The target is a site-specific DNA-methyltransferase (adenine-specific), possibly a single domain of it: MAHLAEEMIRMNRKKQEEIRGFLAWLEDFIGAGVDDLSNKTKVQAYYEIEFPELLAVLKKKKRKLACDPSRRAFGEDLRREYSATVEKLAPLLLRIGEVDRLIDAIVYRLYGLTAEEVAIVEGSLS

The starting binder is a 125-residue nanobody, numbered sequentially rather than by an antibody scheme: QVQLVESGGGVVQPGRSLRLSCAASGSISYSLGLGWYRQAPGKQRELVASIDSVLEETNYADSVKGRFTISRDNSKNTMYLQMNSLKPEDTAVYYCYAKIVRLIPGRYPEADDYWGQGTQVTVSS

Predicted complex (target, then binder):
């Protein structure tokens, strides 16, 4: 348990460093603060959505940006950087998910949950 | 699809060194783990050394600690096993292994296992 918790802390630190780096680049790229966007939650969690949705989110806030998100070059540059950060995040996200499942399995065993109860709990959390 | 190709095996005297290389046909930067396994005649394949690519930690079998060093060069898509102070019991076919993330559009990432074909290391006088 202590080893898994330490691994989780280290992995989440690496994840947040990458997210922070992408968001800093994005703010410079669009000329606006992410926190100033009304849909900031989706932008802050960009790695949970597909590229077309990220682009659509930014297009909806076009008037707050220092650039034109409908231009071809905007979409191409954004896609390139989005793909790079998602590729870096992918192994971290996979490993974090695996460790989360191990921790949950230990907790469920301590509380005496059946496999059927675990499936119900995991389905409602996804 | 990633292919792994080992090189650097051979026949050496006890106490000498060899360096194994494993060249990958694709990027190993997005791996979950990299490693070297070995199999001696009549024995099961066993882990020799590994890199946890996510946490950047190395692990070694007790029999090789202090003698073998695993490393990688992501710019060359290559991992290495430096084998010093070789002993006859190190005689085996050495296989490189990688667990590599595969991005699927619109899906959570998955990982696939890849094995090399093996390179023979023989330590004898």

The site is largely helical. Target residues Met11, Ala90, Pro91 and Leu94 offer nonpolar surface amid charged side chains, including Arg10, Lys14, Glu87, Lys88, Arg95 and Glu98. Tyr47, Glu48, Tyr82 and the loop residues Ile49 and Glu50 form another part of the site. All structures and outcomes here are computed, and none reflects a measured affinity. Every edit is to the binder and is made on the working design, the best one so far.

The first candidate is Y30F+L55D+V101P. Binder Tyr30, in CDR1, rests against target Glu87 and Lys88. Leu55, in CDR2, contacts target Glu7, Arg10 and Met11, with a backbone hydrogen bond to Arg10, and Val101, in CDR3, covers target Pro91 and Leu94. Predicted affinity falls. The candidate cannot be placed reliably, but an aspartate near Glu7 and Met11 or a proline constraining CDR3 could be responsible.

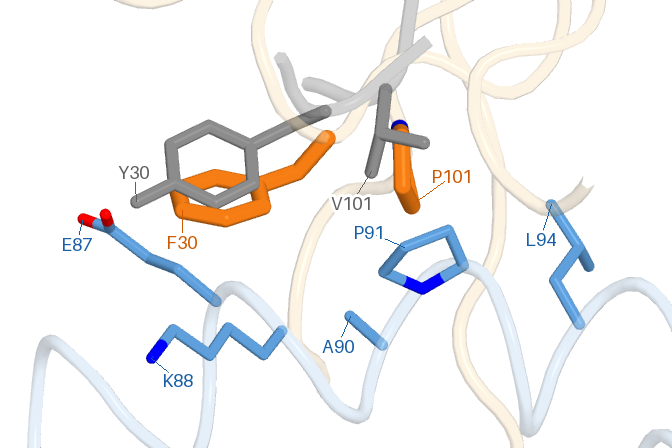
Y30F and V101P near target Glu87, Lys88, Pro91 and Leu94, with old side chains gray, new ones orange and target residues blue. Here and below, any dashes link polar atoms that lie close in one sampled model; the text counts only contacts that most of the models share.

In L32W+V54Y+A111Y, binder Leu32 initially meets target Pro91 and Leu94 and hydrogen-bonds through its backbone to Arg95. Val54 lies against target Met11, Pro91 and Arg95, while Ala111 grazes Leu94. According to the prediction, the edits make the binder worse at holding the target. No dependable geometry emerges, though three large rings may crowd a surface fitted by smaller side chains.

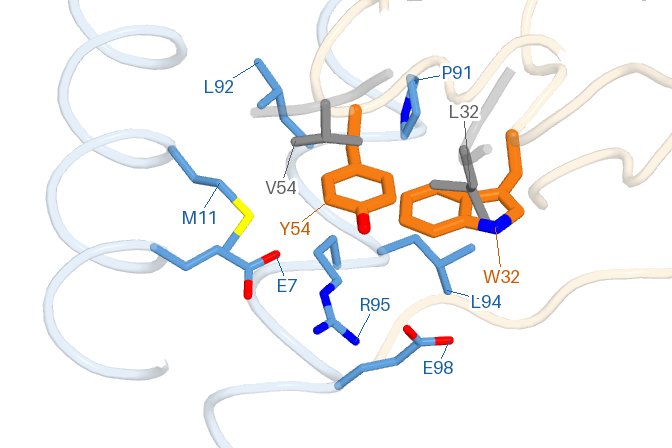
V54Y and L32W beside target Met11, Pro91, Leu94 and Arg95.

Y30H+L32H+L103F revisits the two CDR1 positions, which face target Glu87, Lys88, Pro91 and Leu94, and replaces binder Leu103, which touches target Glu87. The modelled interaction is essentially undisturbed, and the working design stays. With the pose uncertain, harmless edits cannot be told from ones that cancel.

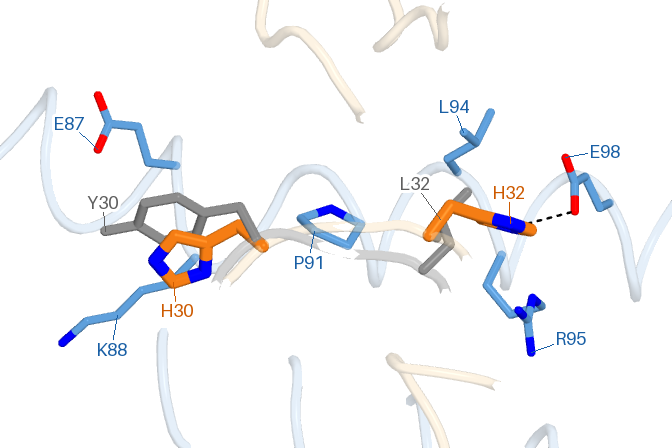
L32H and Y30H near target Glu87, Lys88, Pro91 and Leu94.

L55F+V101L enlarges the binder side chains facing target Glu7, Arg10 and Met11 and target Pro91 and Leu94, respectively. The binder bearing these edits is expected to stick less well than the working design. Its placement is again unresolved, but added hydrophobic bulk appears insufficient in itself.

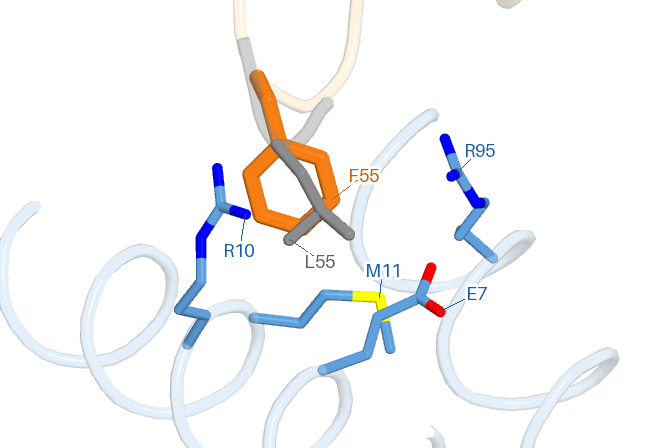
L55F beside target Glu7, Arg10, Met11 and Arg95.

Y30H+K99R replaces the tyrosine against target Glu87 and Lys88 and a CDR3 lysine with no stable partner. Judged against the working design, its predicted hold is firmer, and both edits are carried forward. Arg99 forms a salt bridge with target Glu98, while His30 only brushes Glu87, and the bridge from binder Glu56 to target Lys14 disappears. Arginine's reach and broad charged group plausibly explain the gain, although neither edit is tested alone.

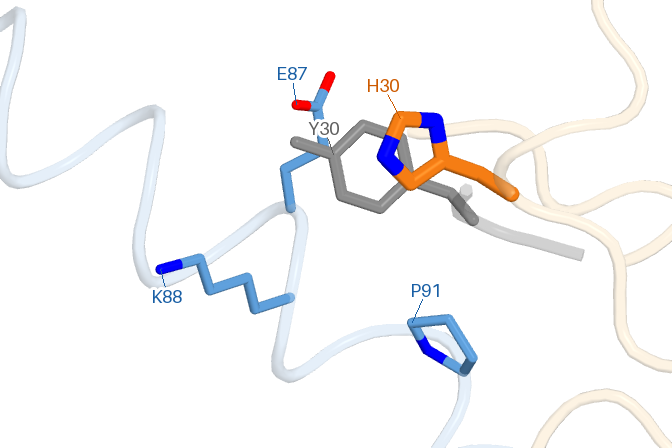
Y30H near target Glu87, Lys88 and Pro91.

S29E+L32V alters binder Ser29, which makes no lasting contact, and Leu32, which lies on target Pro91 and Leu94. The computed consequence for complex formation is a gain, so this becomes the working design. Glu29 also lacks a partner, and Val32 keeps only Pro91. Elsewhere, binder Glu56 regains target Lys14, Glu57 no longer sits near the like-charged target Glu7, Val101 exchanges Leu94 for Ala90, and Pro105 meets Glu50. A shorter side chain at 32 may let the loops settle differently.

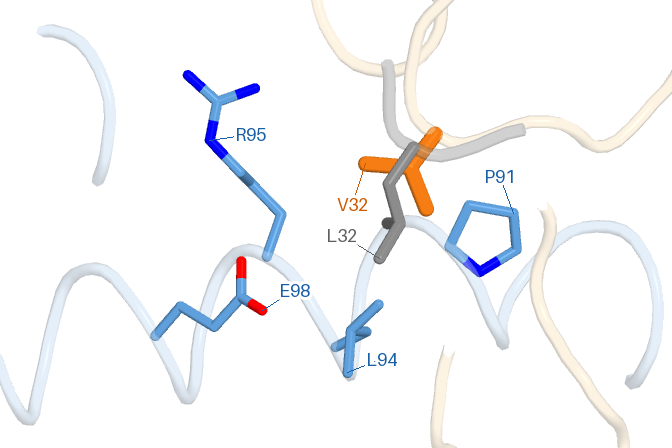
L32V beside target Pro91, Leu94 and Arg95.

E56D+P105R+R107N changes the binder glutamate paired with target Lys14, the proline against target Glu50, and a CDR3 arginine without a steady contact. Predicted affinity rises, and all three edits are kept. Asp56 preserves the salt bridge, and Arg105 only grazes Glu50. Asn107 hydrogen-bonds to target Tyr82 and the backbone of Tyr47 and Ile49, while resting against Tyr47 and Glu48. Its short amide, both donor and acceptor, seems well matched to these polar groups and is the likeliest contributor. Binder Leu103 also gains target Val86 and Ala90, and Val32 recovers Leu94, although Pro109 leaves Ala90.

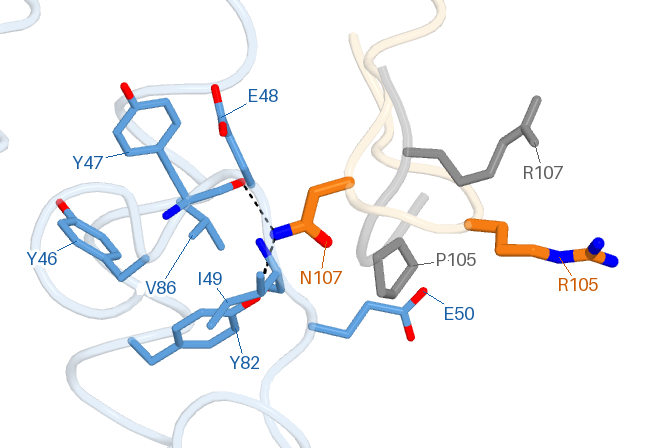
R107N and P105R near target Tyr47, Glu48, Ile49, Glu50 and Tyr82.

L55P+L103R removes two binder leucines, one against target Glu7, Arg10 and Met11, the other against Val86 and Ala90. By the prediction, the binder becomes far worse at holding the target. No trustworthy pose is obtained. Proline restricts the backbone and arginine brings charge to a nonpolar patch, so either could be costly.

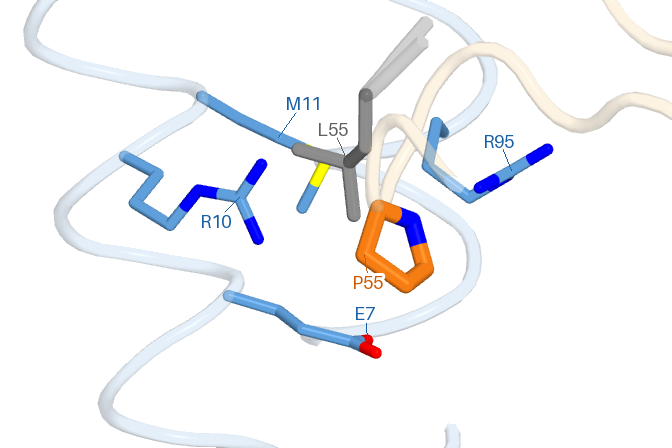
L55P, with the variant laid onto the earlier design's pose, beside target Glu7, Arg10 and Met11.

V101Y+N107M+P109F lies wholly in CDR3, where Val101 contacts target Ala90 and Pro91, Asn107 bonds to Tyr47, Ile49 and Tyr82, and Pro109 covers Leu93 and Leu94. The modelled interaction is severely undermined. Tyr101 retains the valine's partners and Phe109 adds Val86 and Ala90, but Met107 lies along Glu48, Ile49 and Glu50 without hydrogen bonds. Backbone bonds from binder Leu55 to target Arg10 and from Gly106 to Glu50 also vanish. Extra nonpolar contact, even with a new bond from His30 to Glu87, apparently cannot offset these losses.

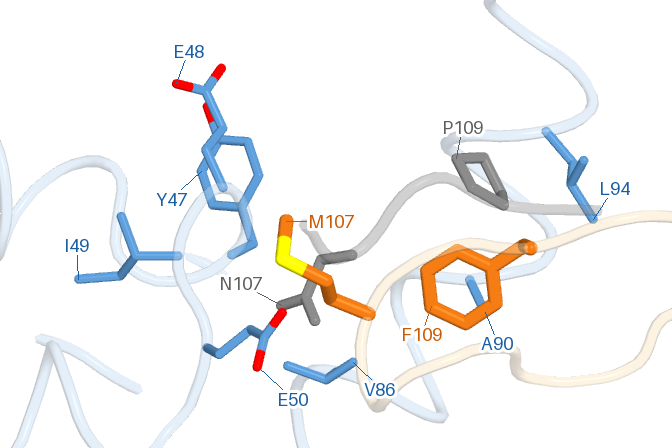
N107M and P109F near target Tyr47, Ile49, Glu50, Val86, Ala90 and Leu94.

In S31E+D52P+L103Y, the outgoing Ser31 skims target Pro91, Asp52 forms a salt bridge with target Arg95, and Leu103 covers Val86 and Ala90. This binder is expected to stick much less well than the working design. Glu31 remains peripheral, Pro52 cannot make the bridge, and Tyr103 shifts to Glu87, bonding to its backbone. Binder Asp56 also loses its bridge to target Lys14. Forfeiting two charge pairs and the leucine's nonpolar fit is a plausible cause.

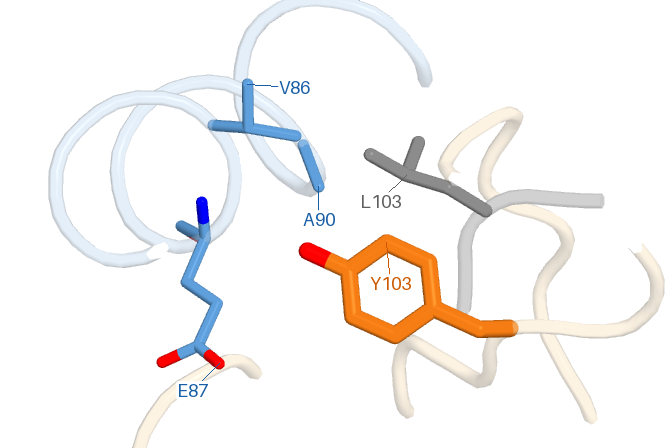
L103Y beside target Val86, Glu87 and Ala90.

H30Y+V32I enlarges binder His30, now against target Glu87 and Lys88, and Val32, now against Pro91, Leu94 and Arg95. Relative to the working design, the predicted hold is looser. Tyr30 keeps both partners, but Ile32 lacks the Arg95 contact and binder Ala111 leaves target Leu94. These modest changes only partly explain the result, though they suggest a close fit around CDR1.

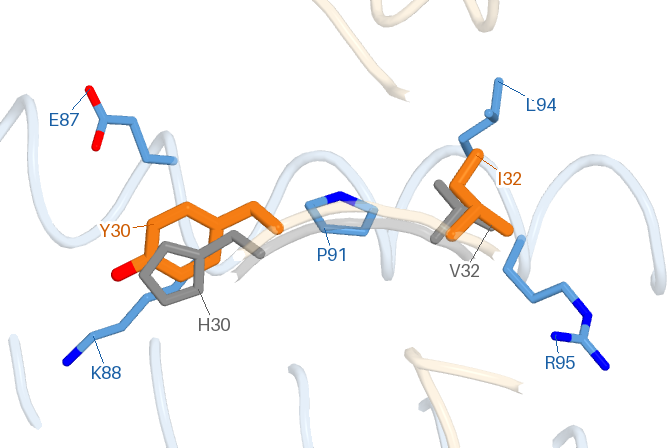
V32I and H30Y near target Glu87, Lys88, Pro91, Leu94 and Arg95.

G106D+N107R+Y108V replaces binder Gly106, whose backbone bonds to target Glu50, Asn107, with its bonds to Tyr47, Ile49 and Tyr82, and Tyr108, which brushes target Arg101. For complex formation, the computed result is a loss. Asp106 merely skims Val86, and Val108 finds no partner. Arg107 bonds to the Glu48 backbone but reproduces none of the asparagine's bonds, suggesting that geometry matters more here than a charge complementary to the nearby glutamates.

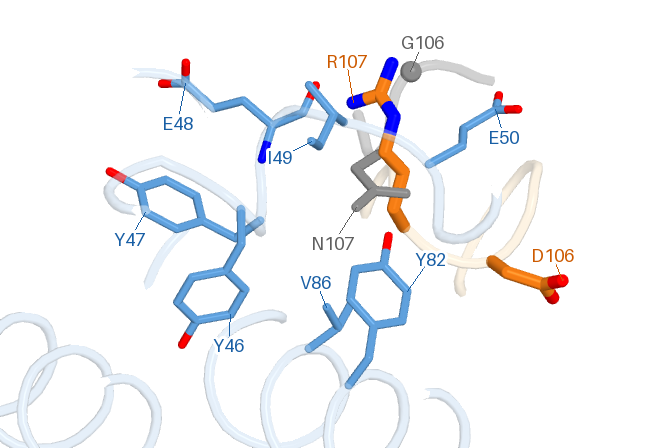
N107R and G106D near target Tyr47, Glu48, Ile49, Glu50 and Tyr82.

S53G+I100L+I104T changes one CDR2 and two CDR3 residues, none in steady contact with the target. Predicted affinity goes up, and the edits enter the working design. The replacements make no steady contacts either, and binder Leu55 loses its backbone bond to target Arg10. The contacts do not explain this gain, which might reflect loop conformation.

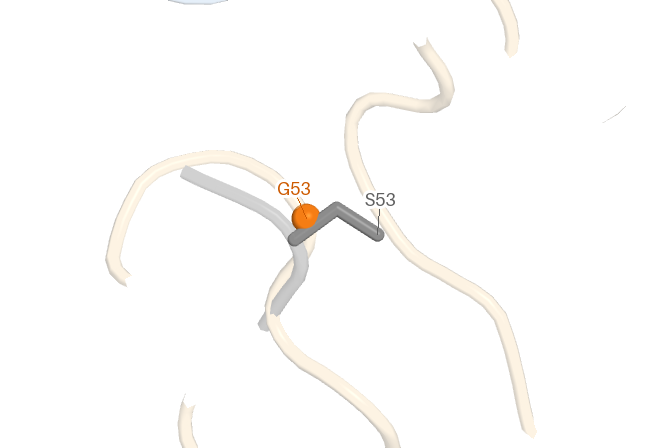
S53G, with no target residue close enough to be drawn.

N107H+Y108W puts larger side chains in place of the asparagine bonded to target Tyr47, Ile49 and Tyr82 and the tyrosine grazing target Arg101. The prediction makes this binder far worse at holding the target. Trp108 reaches Leu93, but His107 has no stable contact, and binder Val32 and Leu103 lose Leu94 and Ala90, respectively. Histidine, although polar, probably cannot fit where the amide does.

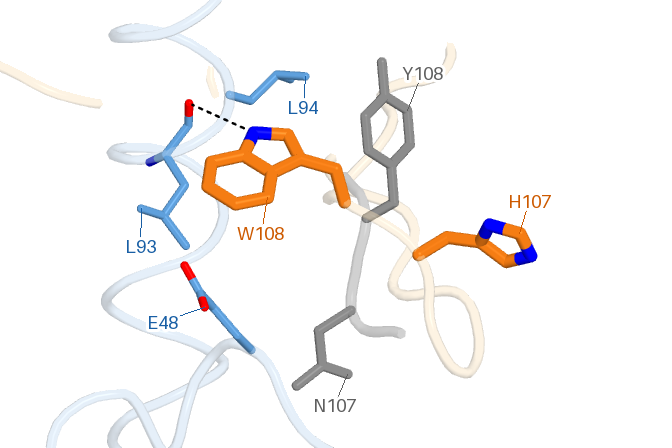
N107H and Y108W, with the old binder laid onto the new pose, near target Glu48, Leu93 and Leu94.

H30Y+R99W replaces the binder histidine against target Glu87 and Lys88 and the arginine paired with target Glu98. The modelled interaction is greatly weakened. The pose is uncertain, but tryptophan cannot form the salt bridge, and the returning tyrosine may add to the cost.

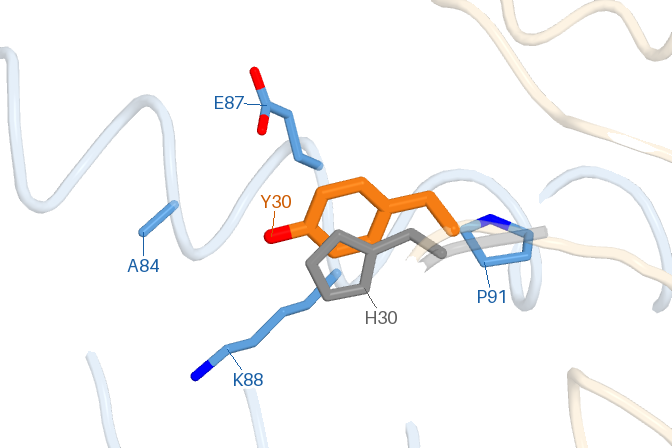
H30Y near target Glu87, Lys88 and Pro91.

The best design overall therefore carries S29E+Y30H+L32V+S53G+E56D+K99R+I100L+I104T+P105R+R107N. It is predicted to bind far better than the starting nanobody, with a confidently modelled interface: QVQLVESGGGVVQPGRSLRLSCAASGSIEHSVGLGWYRQAPGKQRELVASIDGVLDETNYADSVKGRFTISRDNSKNTMYLQMNSLKPEDTAVYYCYARLVRLTRGNYPEADDYWGQGTQVTVSS

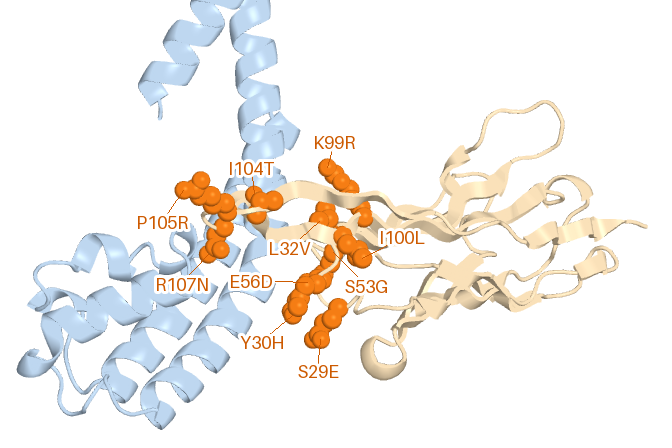
The whole final complex, with the target pale blue, the binder pale orange and side chains that differ from the start as orange spheres.

For this target, the predictions favor compact nonpolar contacts surrounded by well-placed polar groups, with the caveat that edits were always tested in combination. Binder Val32, Val54, Leu55, Val101, Leu103, Pro109 and Ala111 cover target Met11, Val86 and the stretch from Ala90 to Leu94, with His30 against Glu87 and Lys88. Acidic side chains at binder positions 52, 56 and 57 pair with target Arg95, Lys14 and Arg10, and arginine at 99 pairs with Glu98. Gly106 and Asn107 supply the hydrogen bonds around target Tyr47, Ile49, Glu50 and Tyr82, and every candidate that replaces this asparagine fares worse. The predictions argue against adding aromatic bulk across the nonpolar patch, placing proline at 52, 55 or 101, substituting charged residues for Leu55 or Leu103, and giving up salt bridges or hydrogen bonds for a larger contact surface.